# Antibody Fv design review: an Actinomycetes thioesterase

The target is a thioesterase from Actinomycetes.

Target sequence: MSETTQIKRARRQRPTLPTLAELDELGAVVTMPAPPEWEDLNGHVNVTHHYGFHFKILHKSFQNLGIDGDYINQHQLSTFTVEQHLSFNSEVLIGQEVSGHFRLLDRNSKLLHGICFMANRETGQIASVIEFIEAHVDLKTRRTAGWHPDLAEIVDGVLTKHRQLSWEAPLSGSMGLH

Starting Fv, numbered sequentially along each chain (H: marks heavy-chain residues, L: light-chain residues, and target residues have no prefix): VH: QVQLVQSGAEVKKPGASVKVSCKASGYTLTDDSMSWVRQAPGQGLEWMGVIFKGGYPKYAQKLQGRVTMTTDTSTSTAYMELRSLRSDDTAVYYCARQRSFSMAVWGQGTTVTVSS VL: DIQMTQSPSSLSASVGDRVTITCRASEDVYNFFSWYQQKPGKAPKLLIYAASKLETGVPSRFSGSGSGTDFTLTISSLQPEDFATYYCQQVYRPYTFGQGTKLEIK

All structures and binding effects described here are predicted by computation, and none comes from an experiment.

## Round 1: arginine in place of L:Tyr95

L:Tyr95, in CDR-L3, packs against the target's Asp150 and hydrogen-bonds to it. With arginine in its place, predicted affinity is about the same, and the starting Fv remains the working design.

The arginine forms a salt bridge with Asp150, and H:Phe101 picks up a contact with His75. The charge pair probably just offsets the loss of the ring's packing and hydrogen bond.

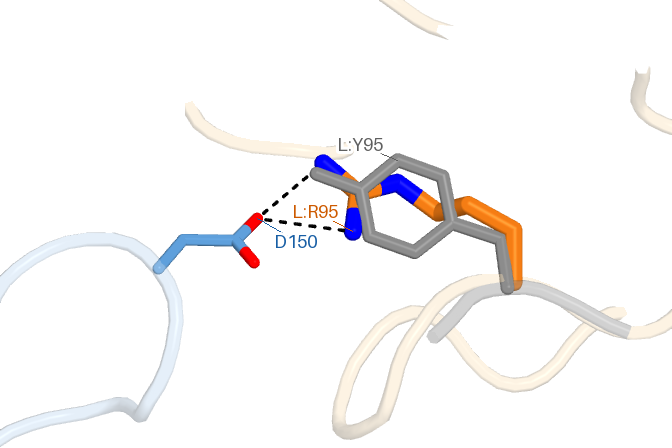
Arginine in place of L:Tyr95 beside Asp150, with the old side chain gray, the new one orange and the target's residue blue. These views use one predicted model apiece and draw its polar contacts as dashes; the text follows the consensus of the predictions, so the two can differ.

## Round 2: tyrosine in place of L:Pro94

L:Pro94, also in CDR-L3, has no lasting contact with the target. Putting tyrosine here gives higher predicted affinity, and this variant becomes the working design.

The tyrosine makes no stable contact either, but a salt bridge appears between H:Arg99 and Asp70. The replacement may alter the shape of the loop or its fit against the heavy chain, though the contacts do not establish how.

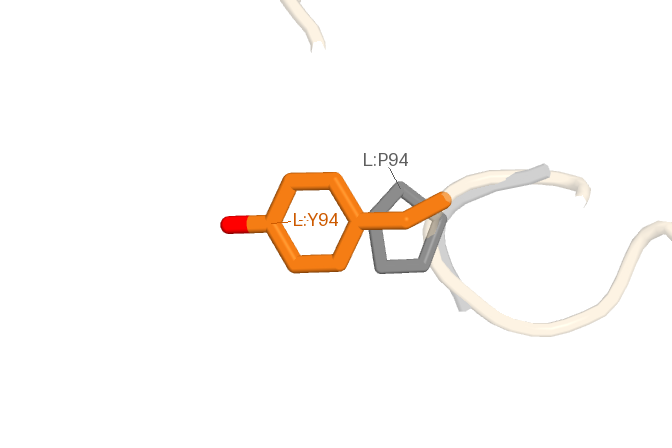
Tyrosine in place of L:Pro94, with no target residue near enough to be drawn.

## Round 3: tyrosine in place of L:Phe32

L:Phe32, in CDR-L1, rests against Tyr71, His75, Leu77 and His148. Predicted affinity is lower with tyrosine, so phenylalanine stays.

The new ring keeps His75 and His148 but loses Tyr71 and Leu77. L:Asn31 gives up its packing on His75 and its hydrogen bond to the Gln74 backbone, and L:Tyr92 stops packing on His148. New contacts from H:Phe101 to His75 and from L:Lys53 to the Asn73 backbone do not make up for this. The added hydroxyl probably fits poorly in this partly hydrophobic patch and shifts the ring.

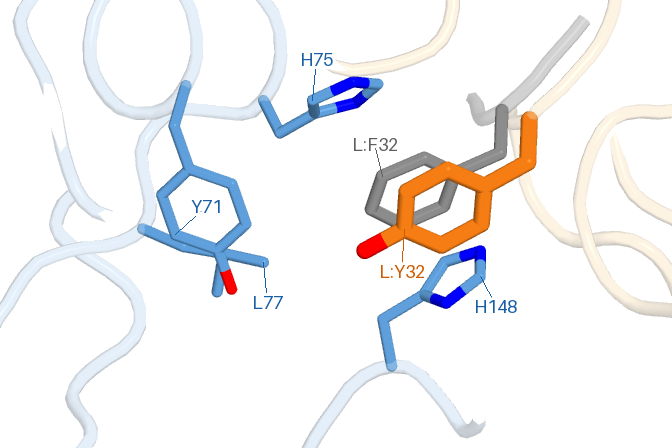
Tyrosine in place of L:Phe32, with Tyr71, His75, Leu77 and His148.

## Round 4: glutamate in place of H:Ser100

H:Ser100, in CDR-H3, lies against Asp70 on a target helix. Glutamate makes predicted affinity much lower, and the replacement is dropped.

The variant has no reliably modelled binding arrangement, so its contacts cannot be read. A longer side chain may not fit where serine sits, and repulsion from Asp70 could add to the cost.

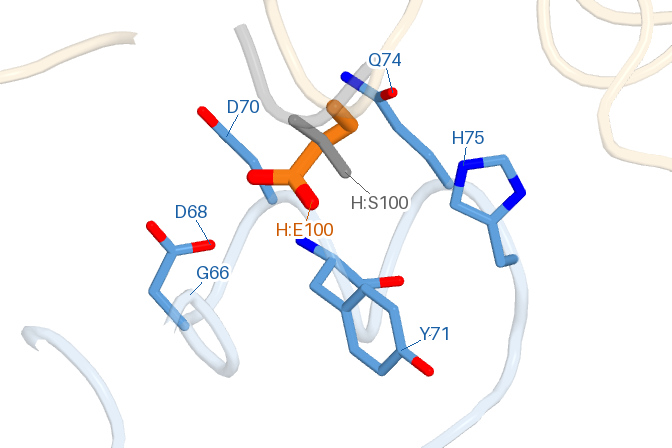
Glutamate in place of H:Ser100, with target residues including Asp68, Asp70 and Tyr71.

## Round 5: phenylalanine in place of L:Tyr95

L:Tyr95 meets Asp150 with both its ring and a hydrogen bond, and phenylalanine removes only the hydroxyl. The result is lower predicted affinity, so the working design keeps tyrosine.

The ring still packs on Asp150, but the hydrogen bond is gone. So are the H:Arg99 salt bridge to Asp70 and the packing of H:Tyr56 on Glu153. H:Ser100 gains a hydrogen bond to His75, and H:Asp32 no longer sits close to the like-charged Asp70. Read with the arginine result, this suggests that Asp150 needs a polar partner at this position.

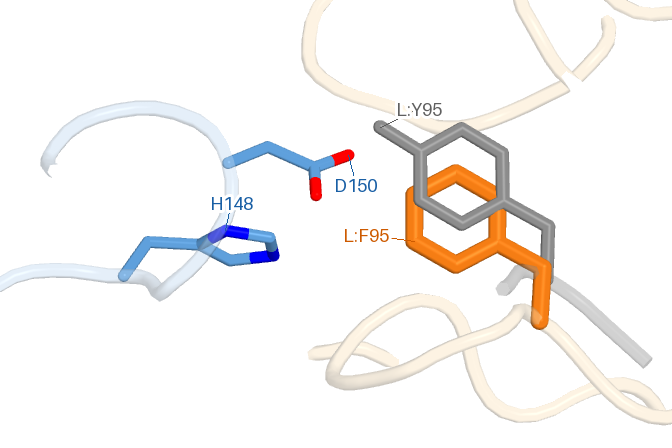
Phenylalanine in place of L:Tyr95, with His148 and Asp150.

## Round 6: histidine in place of L:Tyr49

L:Tyr49 is a framework residue that packs against Gln74. With histidine, predicted affinity comes out lower, and the replacement is not kept.

Histidine still touches Gln74, H:Ser100 gains a hydrogen bond to the Tyr71 backbone, and H:Asp32 is no longer close to Asp70. These changes do not explain the decline. The smaller, more polar ring may cover Gln74 less well.

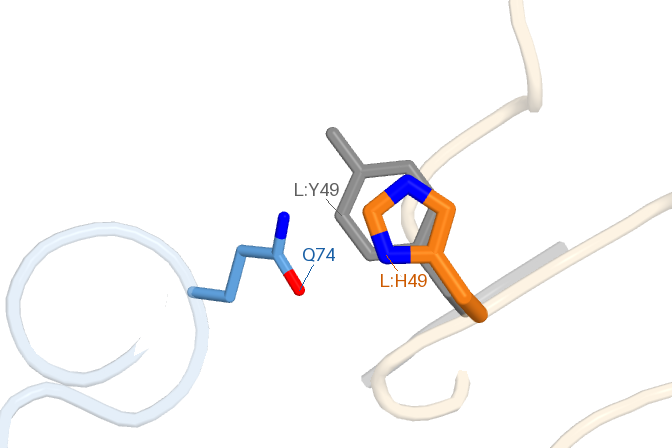
Histidine in place of L:Tyr49 beside Gln74.

## Round 7: tryptophan in place of L:Phe32

Tryptophan enlarges the ring that L:Phe32 sets against Tyr71, His75, Leu77 and His148. Predicted affinity is lower, leaving the working design unchanged.

Tryptophan reaches all the same residues, and L:Lys53 gains hydrogen bonds to the backbone of Asn73 and Gln74. However, L:Asn31 again loses its Gln74 hydrogen bond and His75 packing, and the H:Arg99 salt bridge disappears. Both larger aromatics disturb the same neighbor, which suggests that phenylalanine already fills the available space.

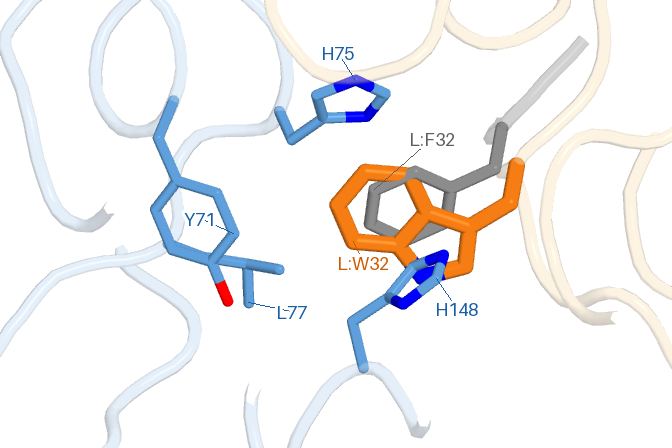
Tryptophan in place of L:Phe32, with Tyr71, His75, Leu77 and His148.

## Round 8: lysine in place of H:Ser100

This replacement puts a positive charge where H:Ser100 touches Asp70. Predicted affinity is far lower, and serine is retained.

As with glutamate, the modelling yields no dependable arrangement of the complex. Since long side chains of either charge fare badly, lack of room is a likelier common cause than electrostatics.

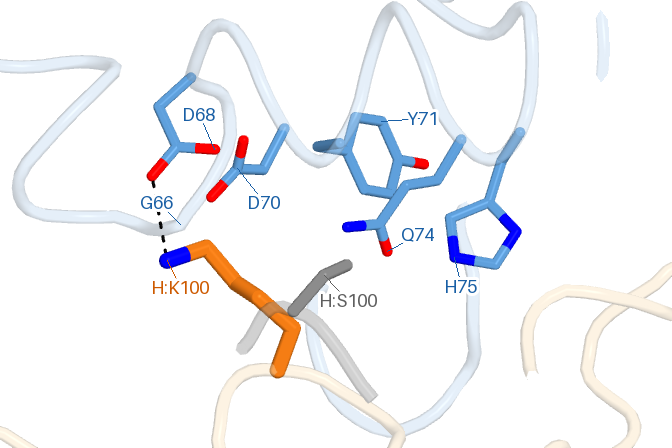
Lysine in place of H:Ser100, with target residues including Asp68, Asp70 and Tyr71.

## Round 9: lysine in place of H:Arg99

In the working design, H:Arg99 of CDR-H3 forms a salt bridge with Asp70. Lysine yields higher predicted affinity and is carried forward alongside L:Tyr94.

It keeps the salt bridge, packs against Asp70 and hydrogen-bonds to Gln74 through its own backbone. H:Ser100 now also touches Tyr71, and H:Tyr56 reaches Ile154. In exchange, L:Phe32 loses Tyr71, and L:Asn31 loses its His75 packing and its bond to the Gln74 backbone. Lysine's slimmer tip probably lets CDR-H3 settle closer to the helix while preserving the charge pair.

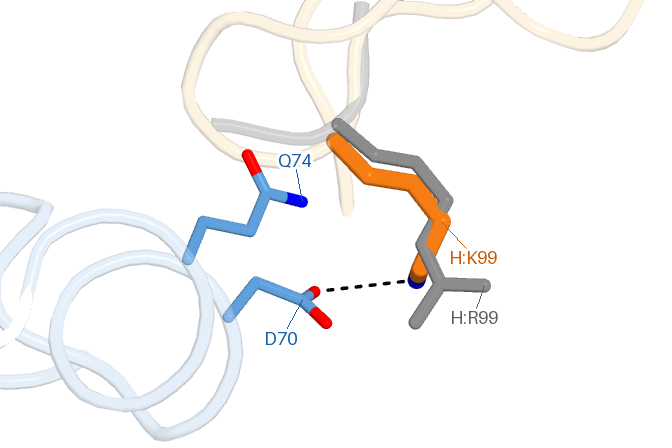
Lysine in place of H:Arg99, with Asp70 and Gln74.

## Round 10: aspartate in place of L:Asn31

L:Asn31, in CDR-L1, now contacts the target only through a hydrogen bond to His75. Predicted affinity is higher with aspartate, which joins the working design.

Aspartate keeps the hydrogen bond and also packs against His75. It is nearly the same size as asparagine, and its carboxylate is likely a stronger acceptor for the histidine's NH, especially if that ring carries some positive charge.

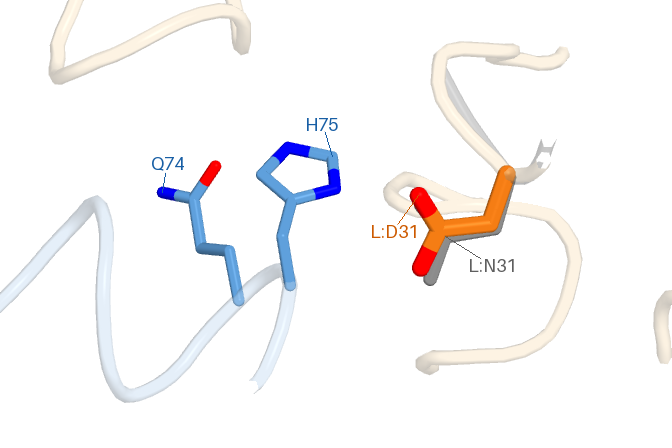
Aspartate in place of L:Asn31, with Gln74 and His75.

## Round 11: tyrosine in place of L:Asp31

L:Asp31 both packs on His75 and hydrogen-bonds to it. Tyrosine here leads to lower predicted affinity, so aspartate stays.

The tyrosine finds no lasting partner on the target, and L:Lys53 loses its packing on Gln74. H:Ser100 and H:Phe101 both pick up contacts with His75, but these apparently cannot substitute for a short, well-placed acceptor.

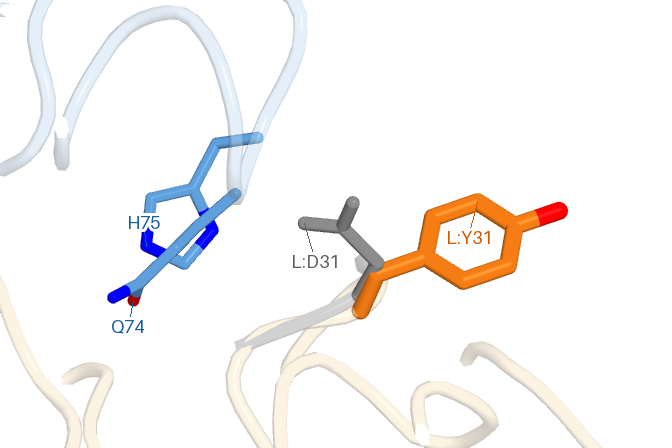
Tyrosine in place of L:Asp31, with Gln74 and His75.

## Round 12: arginine in place of H:Lys53

H:Lys53, in CDR-H2, forms a salt bridge with Asp68 in a target loop and a hydrogen bond to the backbone of Gln63. Arginine leaves predicted affinity much lower and is set aside.

The salt bridge survives, but the Gln63 bond does not. Contacts also vanish between H:Tyr56 and Ile154, H:Ser100 and Tyr71, and H:Ser102 and Gln74. Lysine's compact amino group seems able to serve both partners, whereas the broader guanidinium may push the heavy chain out of position.

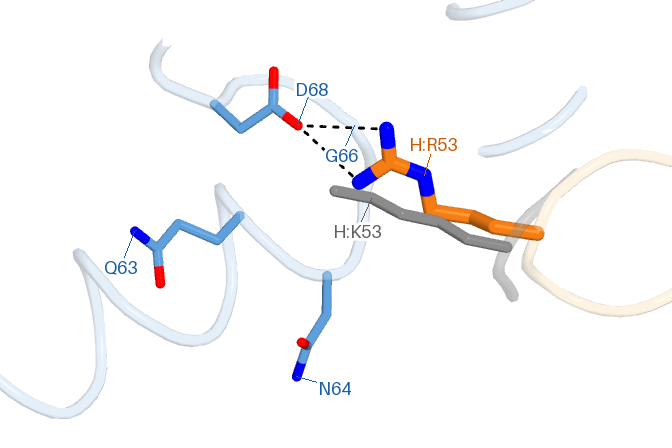
Arginine in place of H:Lys53, with Gln63, Asn64, Gly66 and Asp68.

## Round 13: glycine in place of L:Asp31

Glycine removes the side chain with which L:Asp31 touches and hydrogen-bonds to His75. The variant has lower predicted affinity and is not adopted.

The position loses steady contact with the target, and the only gain is H:Phe101 packing on His75. Glycine adds no bulk, so the missing His75 interaction is the simplest explanation for both this result and the tyrosine one.

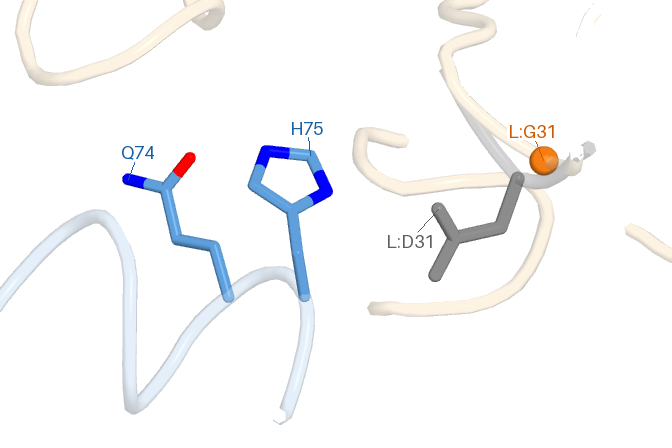
Glycine in place of L:Asp31, with Gln74 and His75.

## Round 14: threonine in place of H:Ser100

H:Ser100 now packs against both Asp70 and Tyr71, and threonine adds a methyl group to it. Predicted affinity is much lower, so the working design keeps serine.

Threonine touches the same residues, but its neighbors H:Lys99 and H:Ser102 both lose their hydrogen bonds to Gln74. The branched side chain probably displaces the loop. This fits the glutamate and lysine results, which also point to very little spare room.

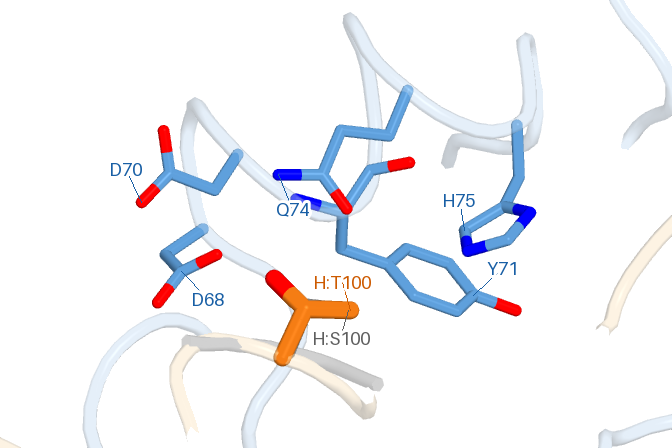
Threonine in place of H:Ser100, with Asp68, Asp70, Tyr71, Gln74 and His75.

## The final design

The best design overall is the one from round 10, with tyrosine in place of L:Pro94, lysine in place of H:Arg99 and aspartate in place of L:Asn31. Its predicted affinity is much higher than that of the starting Fv, and its interface is modelled with confidence.

Final sequence: VH: QVQLVQSGAEVKKPGASVKVSCKASGYTLTDDSMSWVRQAPGQGLEWMGVIFKGGYPKYAQKLQGRVTMTTDTSTSTAYMELRSLRSDDTAVYYCARQKSFSMAVWGQGTTVTVSS VL: DIQMTQSPSSLSASVGDRVTITCRASEDVYDFFSWYQQKPGKAPKLLIYAASKLETGVPSRFSGSGSGTDFTLTISSLQPEDFATYYCQQVYRYYTFGQGTKLEIK

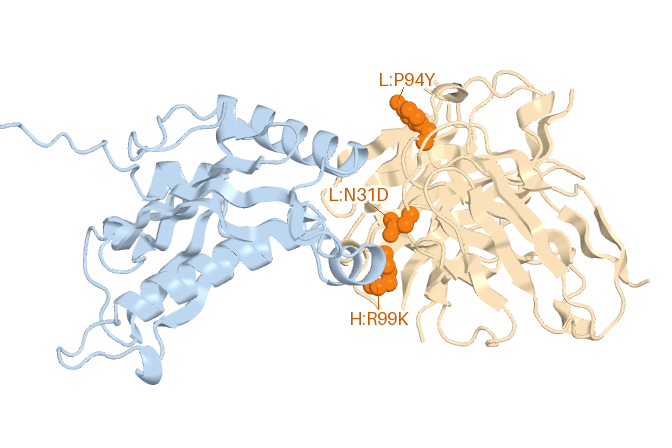
The final complex, with the target pale blue, the binder pale orange and the side chains that differ from the start as orange spheres.

## What this target wants from a binder

The predictions favor positive or hydrogen-bonding partners for the target's acidic residues, with close attention to shape. Lysine does better than arginine at both H:53, facing Asp68 and the Gln63 backbone, and H:99, facing Asp70. Asp150 is served about equally by tyrosine or arginine at L:95. H:Lys58 also pairs with Asp150 and Glu153, though it was not varied.

Around His75, the predictions favor a short acceptor at L:31, ideally aspartate, and phenylalanine at L:32. Tyrosine is preferred to histidine at L:49 against Gln74, and to proline at L:94, where the benefit appears indirect. H:Phe52, H:Tyr56, H:Phe101 and L:Tyr92 supply further aromatic packing across Tyr71, His148, Pro149, Asp150, Glu153 and Ile154, but their individual contributions are untested.

The largest predicted losses come from enlarging H:Ser100, even by a methyl group, and from arginine at H:53. The predictions also argue against a larger ring at L:32, a purely nonpolar ring at L:95, and residues at L:31 that give up the hydrogen bond to His75.